# Substitutions in a minibinder against mRNA interferase

The target is an mRNA interferase.

Target sequence: MPEYKRGDVWLANLNPVTGSEQGRTRPVIIIQNEIANEYSPVVIIAAMTTTVGSQKYPTEVHVSAPEGGLRRDSVILLNQIRTIDKKRLIERWGRLSPKTMKKLDEALKISLGLVPL

Starting binder: MTLEERAALAGANPDGPEYDRVADQIIDRLNDLEEAGAPEEEIERLIEVIRSFYRRMRAAKEAQ

Folding the sequences together gives this model.
Amino acid sequence: MPEYKRGDVWLANLNPVTGSEQGRTRPVIIIQNEIANEYSPVVIIAAMTTTVGSQKYPTEVHVSAPEGGLRRDSVILLNQIRTIDKKRLIERWGRLSPKTMKKLDEALKISLGLVPL
Amino acid sequence: MTLEERAALAGANPDGPEYDRVADQIIDRLNDLEEAGAPEEEIERLIEVIRSFYRRMRAAKEAQ
């Protein structure tokens, strides 16, 4: 059985979507706690996008290939958090470093209003 | 060659010149099919092609 761990990069099918939601099949990062990762039928993820832009927002974390199994430099969007069924996860590409996860944790706190800007 | 056949060959040769292009193409094709409203059976078949592609890549790397 596949294991789901916080910090894992997975290719995921995010379709169908409504409105301005991030869709398409794309890499995502598991941000859910490990107890829920083991026992829940769903997983909480943050979406990723490839980027050419240089804008830096406090809810974004830049990741350089080949970290996490990425083939292209990417940006994690901590303002694009979803709970999805584990069936949407297609293939595990790799895992982010602890250093990147620290940056992700800070961006997540900002996105959720848990700390001030 | 069909996309499935190209995916099988490219997956088995992860250091080859076609690997990255085919990896992008199978994901792009899945997105195109979903946007076009393709039948679920066709979507599921392509997802299995994608899984097989990565399974072959892992097998090829383990053989090194």
């Amino acid at each position: 059985m596949p294991e789901y761990k916080r910090g894992d990069v997975w290719l995921a099918n995010l379709n169908p979507v409504t409105g301005s939601e991030q869709g398409r099949t794309r890499p995502v990062i598991i941000i859910q706690n490990e107890i829920a990762n083991e026992y829940s039928p769903v997983v909480i993820i943050a979406a990723m996008t490839t980027t050419v832009g240089s804008q830096k927002y406090p809810t974004e974390v830049h990741v350089s290939a080949p970290e996490g199994g990425l083939r292209r430099d990417s940006v994690i969007l901590l303002n694009q958090i979803r709970t999805i069924d584990k069936k949407r996860l297609i293939e595990r590409w790799g895992r982010l470093s602890p250093k990147t996860m620290k940056k992700l944790d800070e961006a997540l706190k900002i996105s959720l209003g848990l700390v001030p800007l | 060659m069909t996309l499935e056949e190209r995916a099988a060959l490219a997956g088995a040769n992860p250091d080859g010149p076609e690997y990255d292009r085919v990896a992008d193409q199978i994901i792009d094709r899945l997105n195109d099919l979903e946007e076009a409203g393709a039948p679920e059976e066709e979507i599921e078949r392509l997802i299995e092609v994608i899984r097989s592609f990565y399974r072959r890549m892992r097998a090829a790397k383990e053989a090194q």

Nothing here rests on binding measurements, and every structure and outcome is a prediction.

## 1. Position 23

With glycine in place of Ala23, does the binder hold the target as well as the starting design, our first reference?

No, it is predicted to hold less well. Ala23, in the binder's second helix, only grazes the target's Arg71, yet the variant cannot be placed reliably on the target. Glycine's flexibility may loosen the helix.

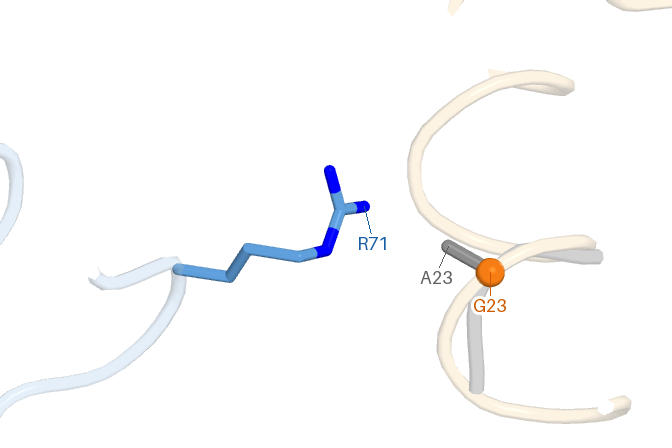
Glycine in place of Ala23 near Arg71, with the old side chain gray, the new one orange and target residues blue. These views use one predicted model apiece and draw its polar contacts as dashes; the discussion ignores those that don't recur across predictions.

## 2. Position 58

Would passing over glutamine in place of Arg58 mean missing a better binder?

No, predicted binding declines. Arg58, in the binder's third helix, forms a salt bridge with the target's Glu91, and the variant has no dependable binding position. Neutral glutamine cannot supply that charge pairing, which probably explains the loss.

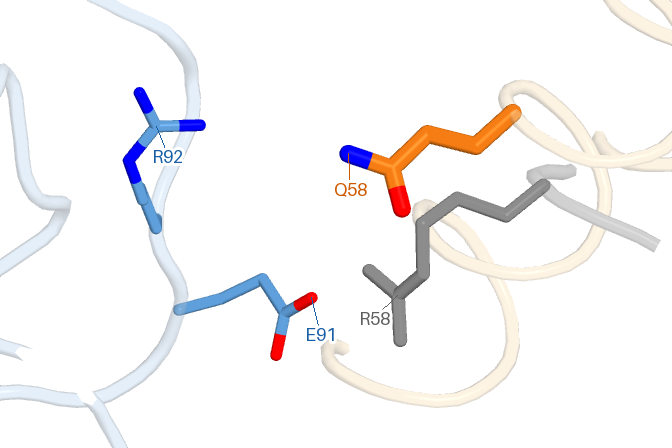
Glutamine in place of Arg58, with the target's Glu91 and Arg92.

## 3. Position 31

How does isoleucine in place of Asn31 alter the interaction?

The predicted interaction is diminished. From the second helix, Asn31 rests against the target's Arg24 and Thr25 and hydrogen-bonds to the Thr25 backbone. With isoleucine, the fit becomes uncertain, plausibly because a hydrocarbon side chain cannot satisfy this polar site.

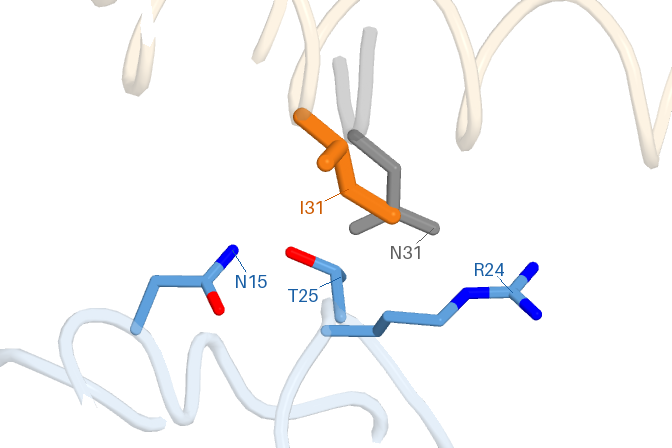
Isoleucine in place of Asn31, with the target's Asn15, Arg24 and Thr25.

## 4. Position 50

Does tyrosine in place of Ile50 make a better or a worse binder?

A worse one, by prediction. Ile50, in the third helix, lightly brushes the target's Leu11 and Ile90. The variant finds no convincing placement. Tyrosine's hydroxyl may sit poorly among these nonpolar groups.

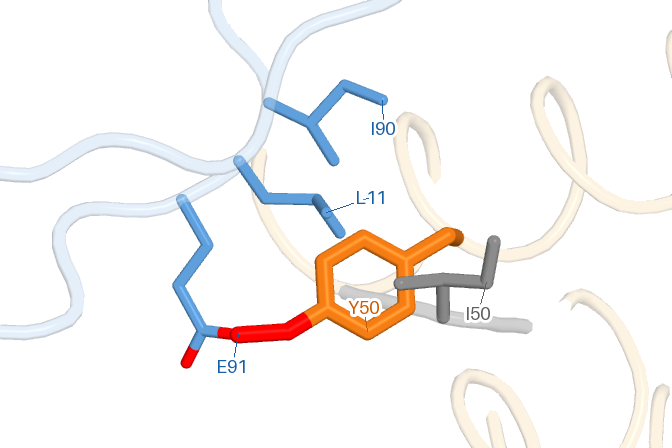
Tyrosine in place of Ile50, with the target's Leu11, Ile90 and Glu91.

## 5. Position 50

With tryptophan in place of Ile50, is the target bound more or less avidly?

Apparently neither, as predicted binding is about the same. Tryptophan reaches further than isoleucine, lying against the target's Leu11, Glu91 and Trp93, and the binder's Tyr54 gains a hydrogen bond to the Trp93 backbone.

However, the binder's Leu30 and Ile47 lose contact with the target's Thr25 and Ile90 respectively, and its Arg51 loses a hydrogen bond to the target's Leu89 backbone. Gains and losses seem to cancel, so bulk alone does not explain the tyrosine result. Ile50 stays.

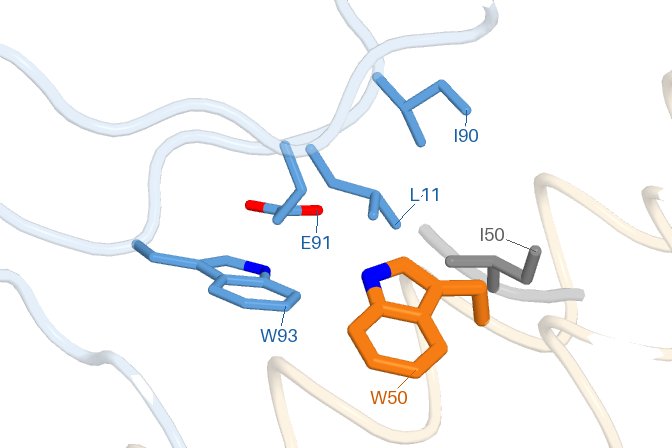
Tryptophan in place of Ile50, with the target's Leu11, Ile90, Glu91 and Trp93.

## 6. Position 58

With glutamate in place of Arg58, does the binder keep as good a grip?

No, the predicted grip is weaker. The salt bridge to the target's Glu91 is no longer possible, and no reliable complex emerges. Glutamate could repel Glu91, but neutral glutamine also does worse, so the missing positive charge is the likelier common cause.

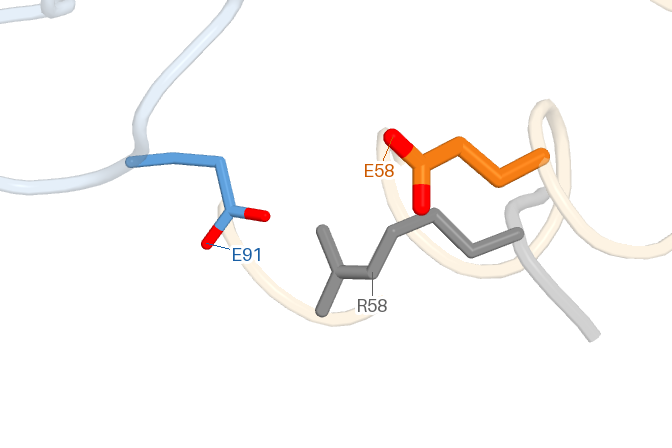
Glutamate in place of Arg58, with the target's Glu91.

## 7. Position 34

Would leaving out lysine in place of Glu34 cost us a better binder?

No, binding is expected to decline. Glu34, in the second helix, hydrogen-bonds to the target's Asn13 and touches Asn15. The lysine variant has no clear binding position. Its longer, positively charged side chain may suit this spot poorly.

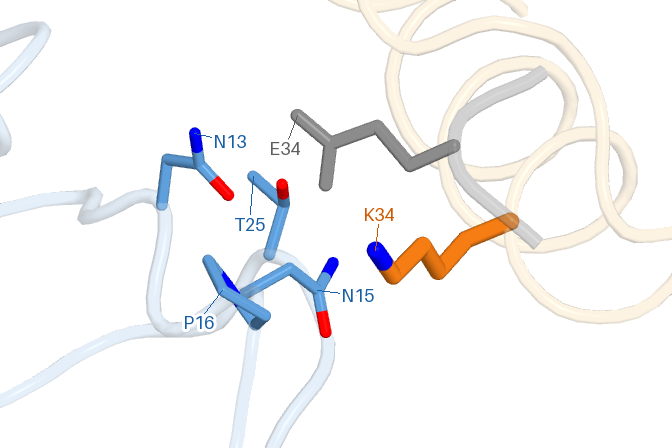
Lysine in place of Glu34, with the target's Asn13, Asn15, Pro16 and Thr25.

## 8. Position 34

What does phenylalanine in place of Glu34 do to the interaction?

It weakens the modelled interaction. Where glutamate meets the target's Asn13 and Asn15, phenylalanine yields no trustworthy arrangement. Its rigid ring may be hard to fit beside them.

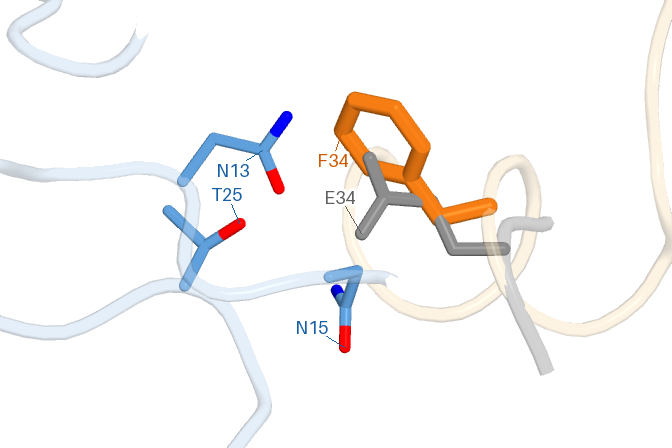
Phenylalanine in place of Glu34, with the target's Asn13, Asn15 and Thr25.

## 9. Position 30

Is the binder better or worse with tyrosine in place of Leu30?

It is predicted to be worse. Leu30, in the second helix, leans on the target's Thr25, whereas the variant's placement is unresolved. The larger ring may crowd the interface or disturb the binder's own packing.

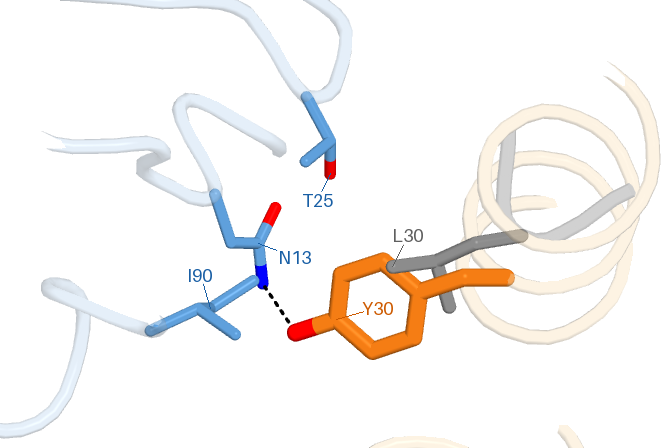
Tyrosine in place of Leu30, with the target's Asn13, Thr25 and Ile90.

## 10. Position 19

With phenylalanine in place of Tyr19, does the binder bind more or less avidly?

More avidly, the prediction suggests. Tyr19, in the second helix, has no lasting target contact, but Phe19 settles against the target's Arg71. Removing the hydroxyl may help the ring lie along the arginine.

The binder also gains contacts from its Pro14 backbone, Tyr54 and Arg55 to the target's Arg71, Leu11 and Glu91, respectively. It gives up Asp24's salt bridge to Arg71, Asn31's packing against Thr25 and Arg51's bond to the Leu89 backbone. This variant becomes the reference.

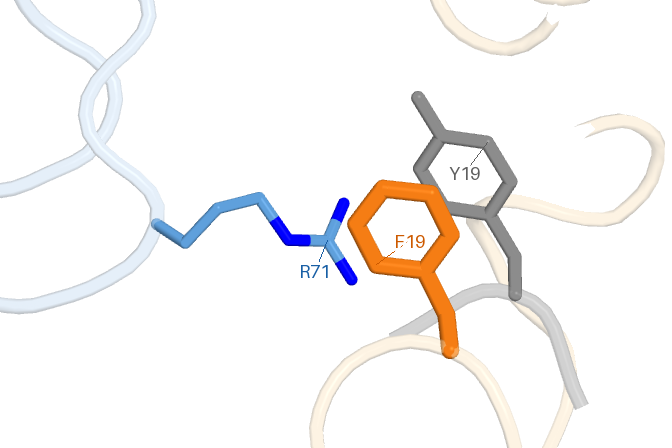
Phenylalanine in place of Tyr19, with the target's Arg71.

## 11. Position 14

With aspartate in place of Pro14, does the binder hold on as well as before?

No, it is predicted to hold far less well. Pro14 sits in a binder loop, its backbone hydrogen-bonded to the target's Arg71. Although aspartate's charge complements arginine, the variant cannot be positioned with confidence. Proline's rigidity may be what shapes the loop.

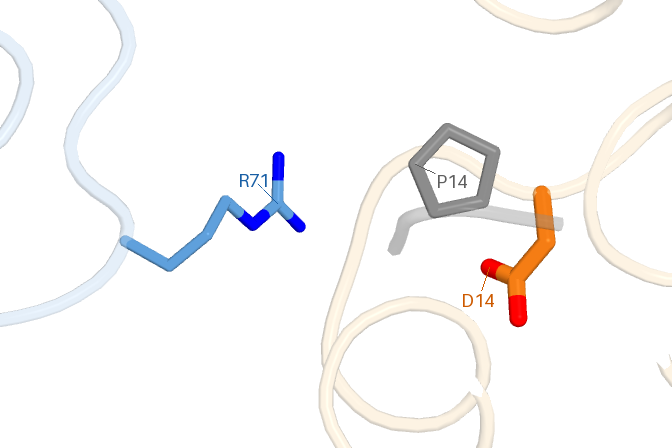
Aspartate in place of Pro14, with the target's Arg71.

## 12. Position 46

Would skipping valine in place of Leu46 mean overlooking a better binder?

No, predicted binding is about the same. Neither residue makes a persistent target contact from this third-helix position, and the smaller hydrophobic side chain seems tolerated. Leu46 stays.

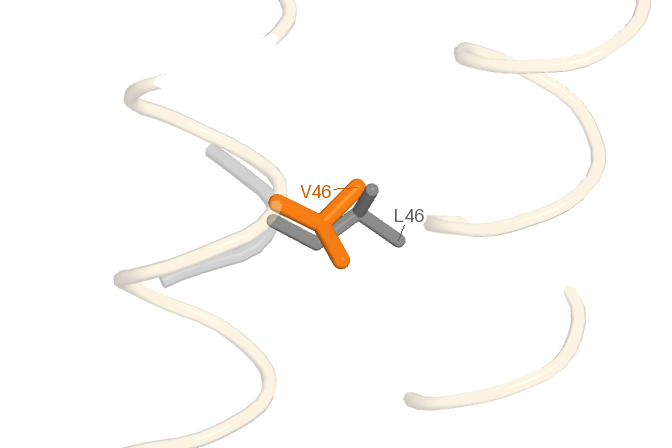
Valine in place of Leu46, with no target residue close enough to draw.

## 13. Position 40

How does aspartate in place of Glu40 affect the interaction?

The predicted interaction is essentially unaltered. This third-helix substitution shortens the side chain but keeps its charge, and neither version steadily engages the target. Glu40 stays.

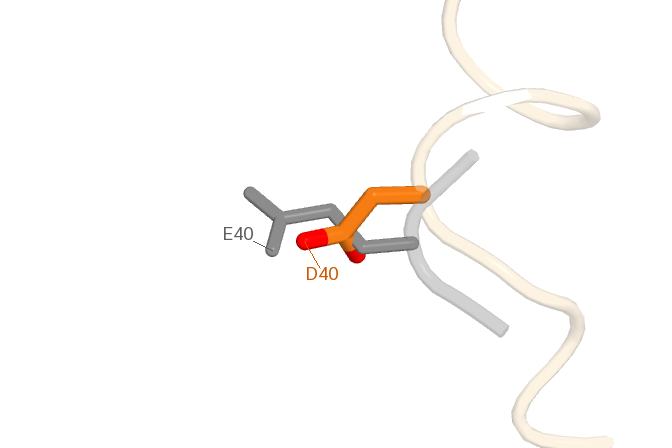
Aspartate in place of Glu40, with no target residue close enough to draw.

## 14. Position 34

Does isoleucine in place of Glu34 make the binder better or worse?

Better, by prediction. In the reference, Glu34 hydrogen-bonds to the target's Asn13 and Asn15 and rests against Asn15. Isoleucine keeps only the packing, so those bonds appear dispensable. A compact nonpolar group may fit better than lysine or phenylalanine, though those were tried before Phe19 was present. The new reference carries Phe19 and Ile34.

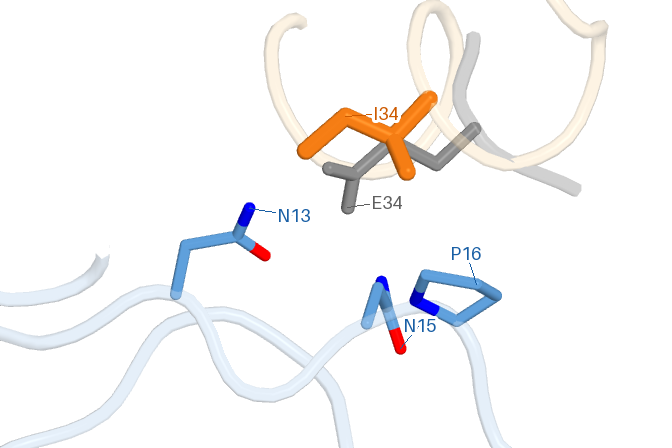
Isoleucine in place of Glu34, with the target's Asn13, Asn15 and Pro16.

## 15. Position 14

With glutamine in place of Pro14, is binding more or less avid?

Less avid, in the model. The backbone hydrogen bond to the target's Arg71 survives, so the contacts do not explain the decline. As with aspartate, the cost may be a more flexible loop.

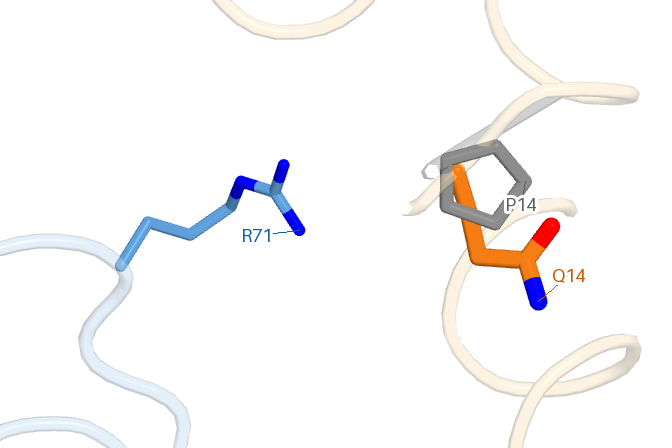
Glutamine in place of Pro14, with the target's Arg71.

## 16. Position 31

With aspartate in place of Asn31, does the binder hold the target as well as the reference does?

Yes, and it is predicted to hold far better. Asn31 touches the target's Arg24 and hydrogen-bonds to Thr25's side chain and backbone. Aspartate keeps these contacts and adds a salt bridge to Arg24, a hydrogen bond to Asn13 and packing against Thr25.

The binder's Leu30 and Ile47 lose their contacts with Thr25 and Ile90, but a negative charge on nearly the same shape seems to outweigh that. This variant becomes the reference.

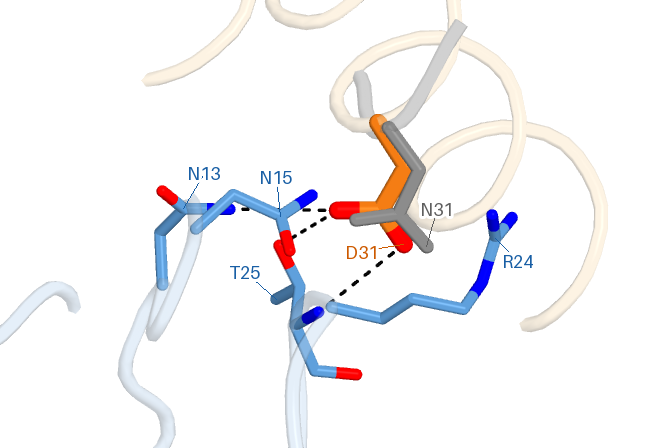
Aspartate in place of Asn31, with the target's Asn13, Asn15, Arg24 and Thr25.

## What the target wants

The best design carries Phe19, Asp31 and Ile34. It is predicted to bind far better than the starting design, with a confidently modelled interface.

Final binder: MTLEERAALAGANPDGPEFDRVADQIIDRLDDLIEAGAPEEEIERLIEVIRSFYRRMRAAKEAQ

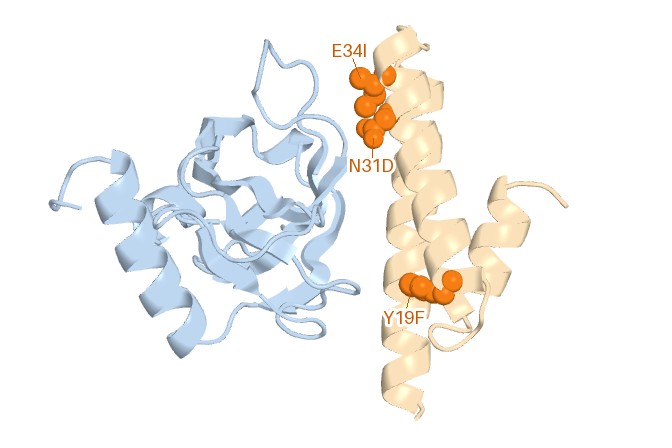
The final complex, with the target pale blue, the binder pale orange and side chains that differ from the start as orange spheres.

The predictions favor a short acidic side chain at binder position 31, where it meets the target's Asn13, Arg24 and Thr25. Nearby, they favor a compact hydrophobic residue at 34, which in the final complex lies against Asn13. Around the target's Arg71, they favor phenylalanine at 19 and proline at 14.

Complementary charges surround these contacts. The binder's Asp20, Asp24 and Asp28 pair with the target's Arg71, Arg72 and Arg24, respectively, while its Arg55 and Arg58 pair with Glu91. The binder's Ile27, Arg51 and Tyr54 cover the target's Leu11, Ile90 and Trp93. Of these binder residues only Arg58 was varied, and the predictions favor keeping it. The binder's Lys61 remains near the like-charged Arg71, with an untested effect.

The predictions disfavor replacing Pro14 with aspartate or glutamine, or Arg58 with glutamine or glutamate. They also disfavor glycine at 23, tyrosine at 30 or 50, isoleucine at 31, and lysine or phenylalanine at 34. Tryptophan at 50 and conservative substitutions at 40 and 46 bring no clear predicted gain.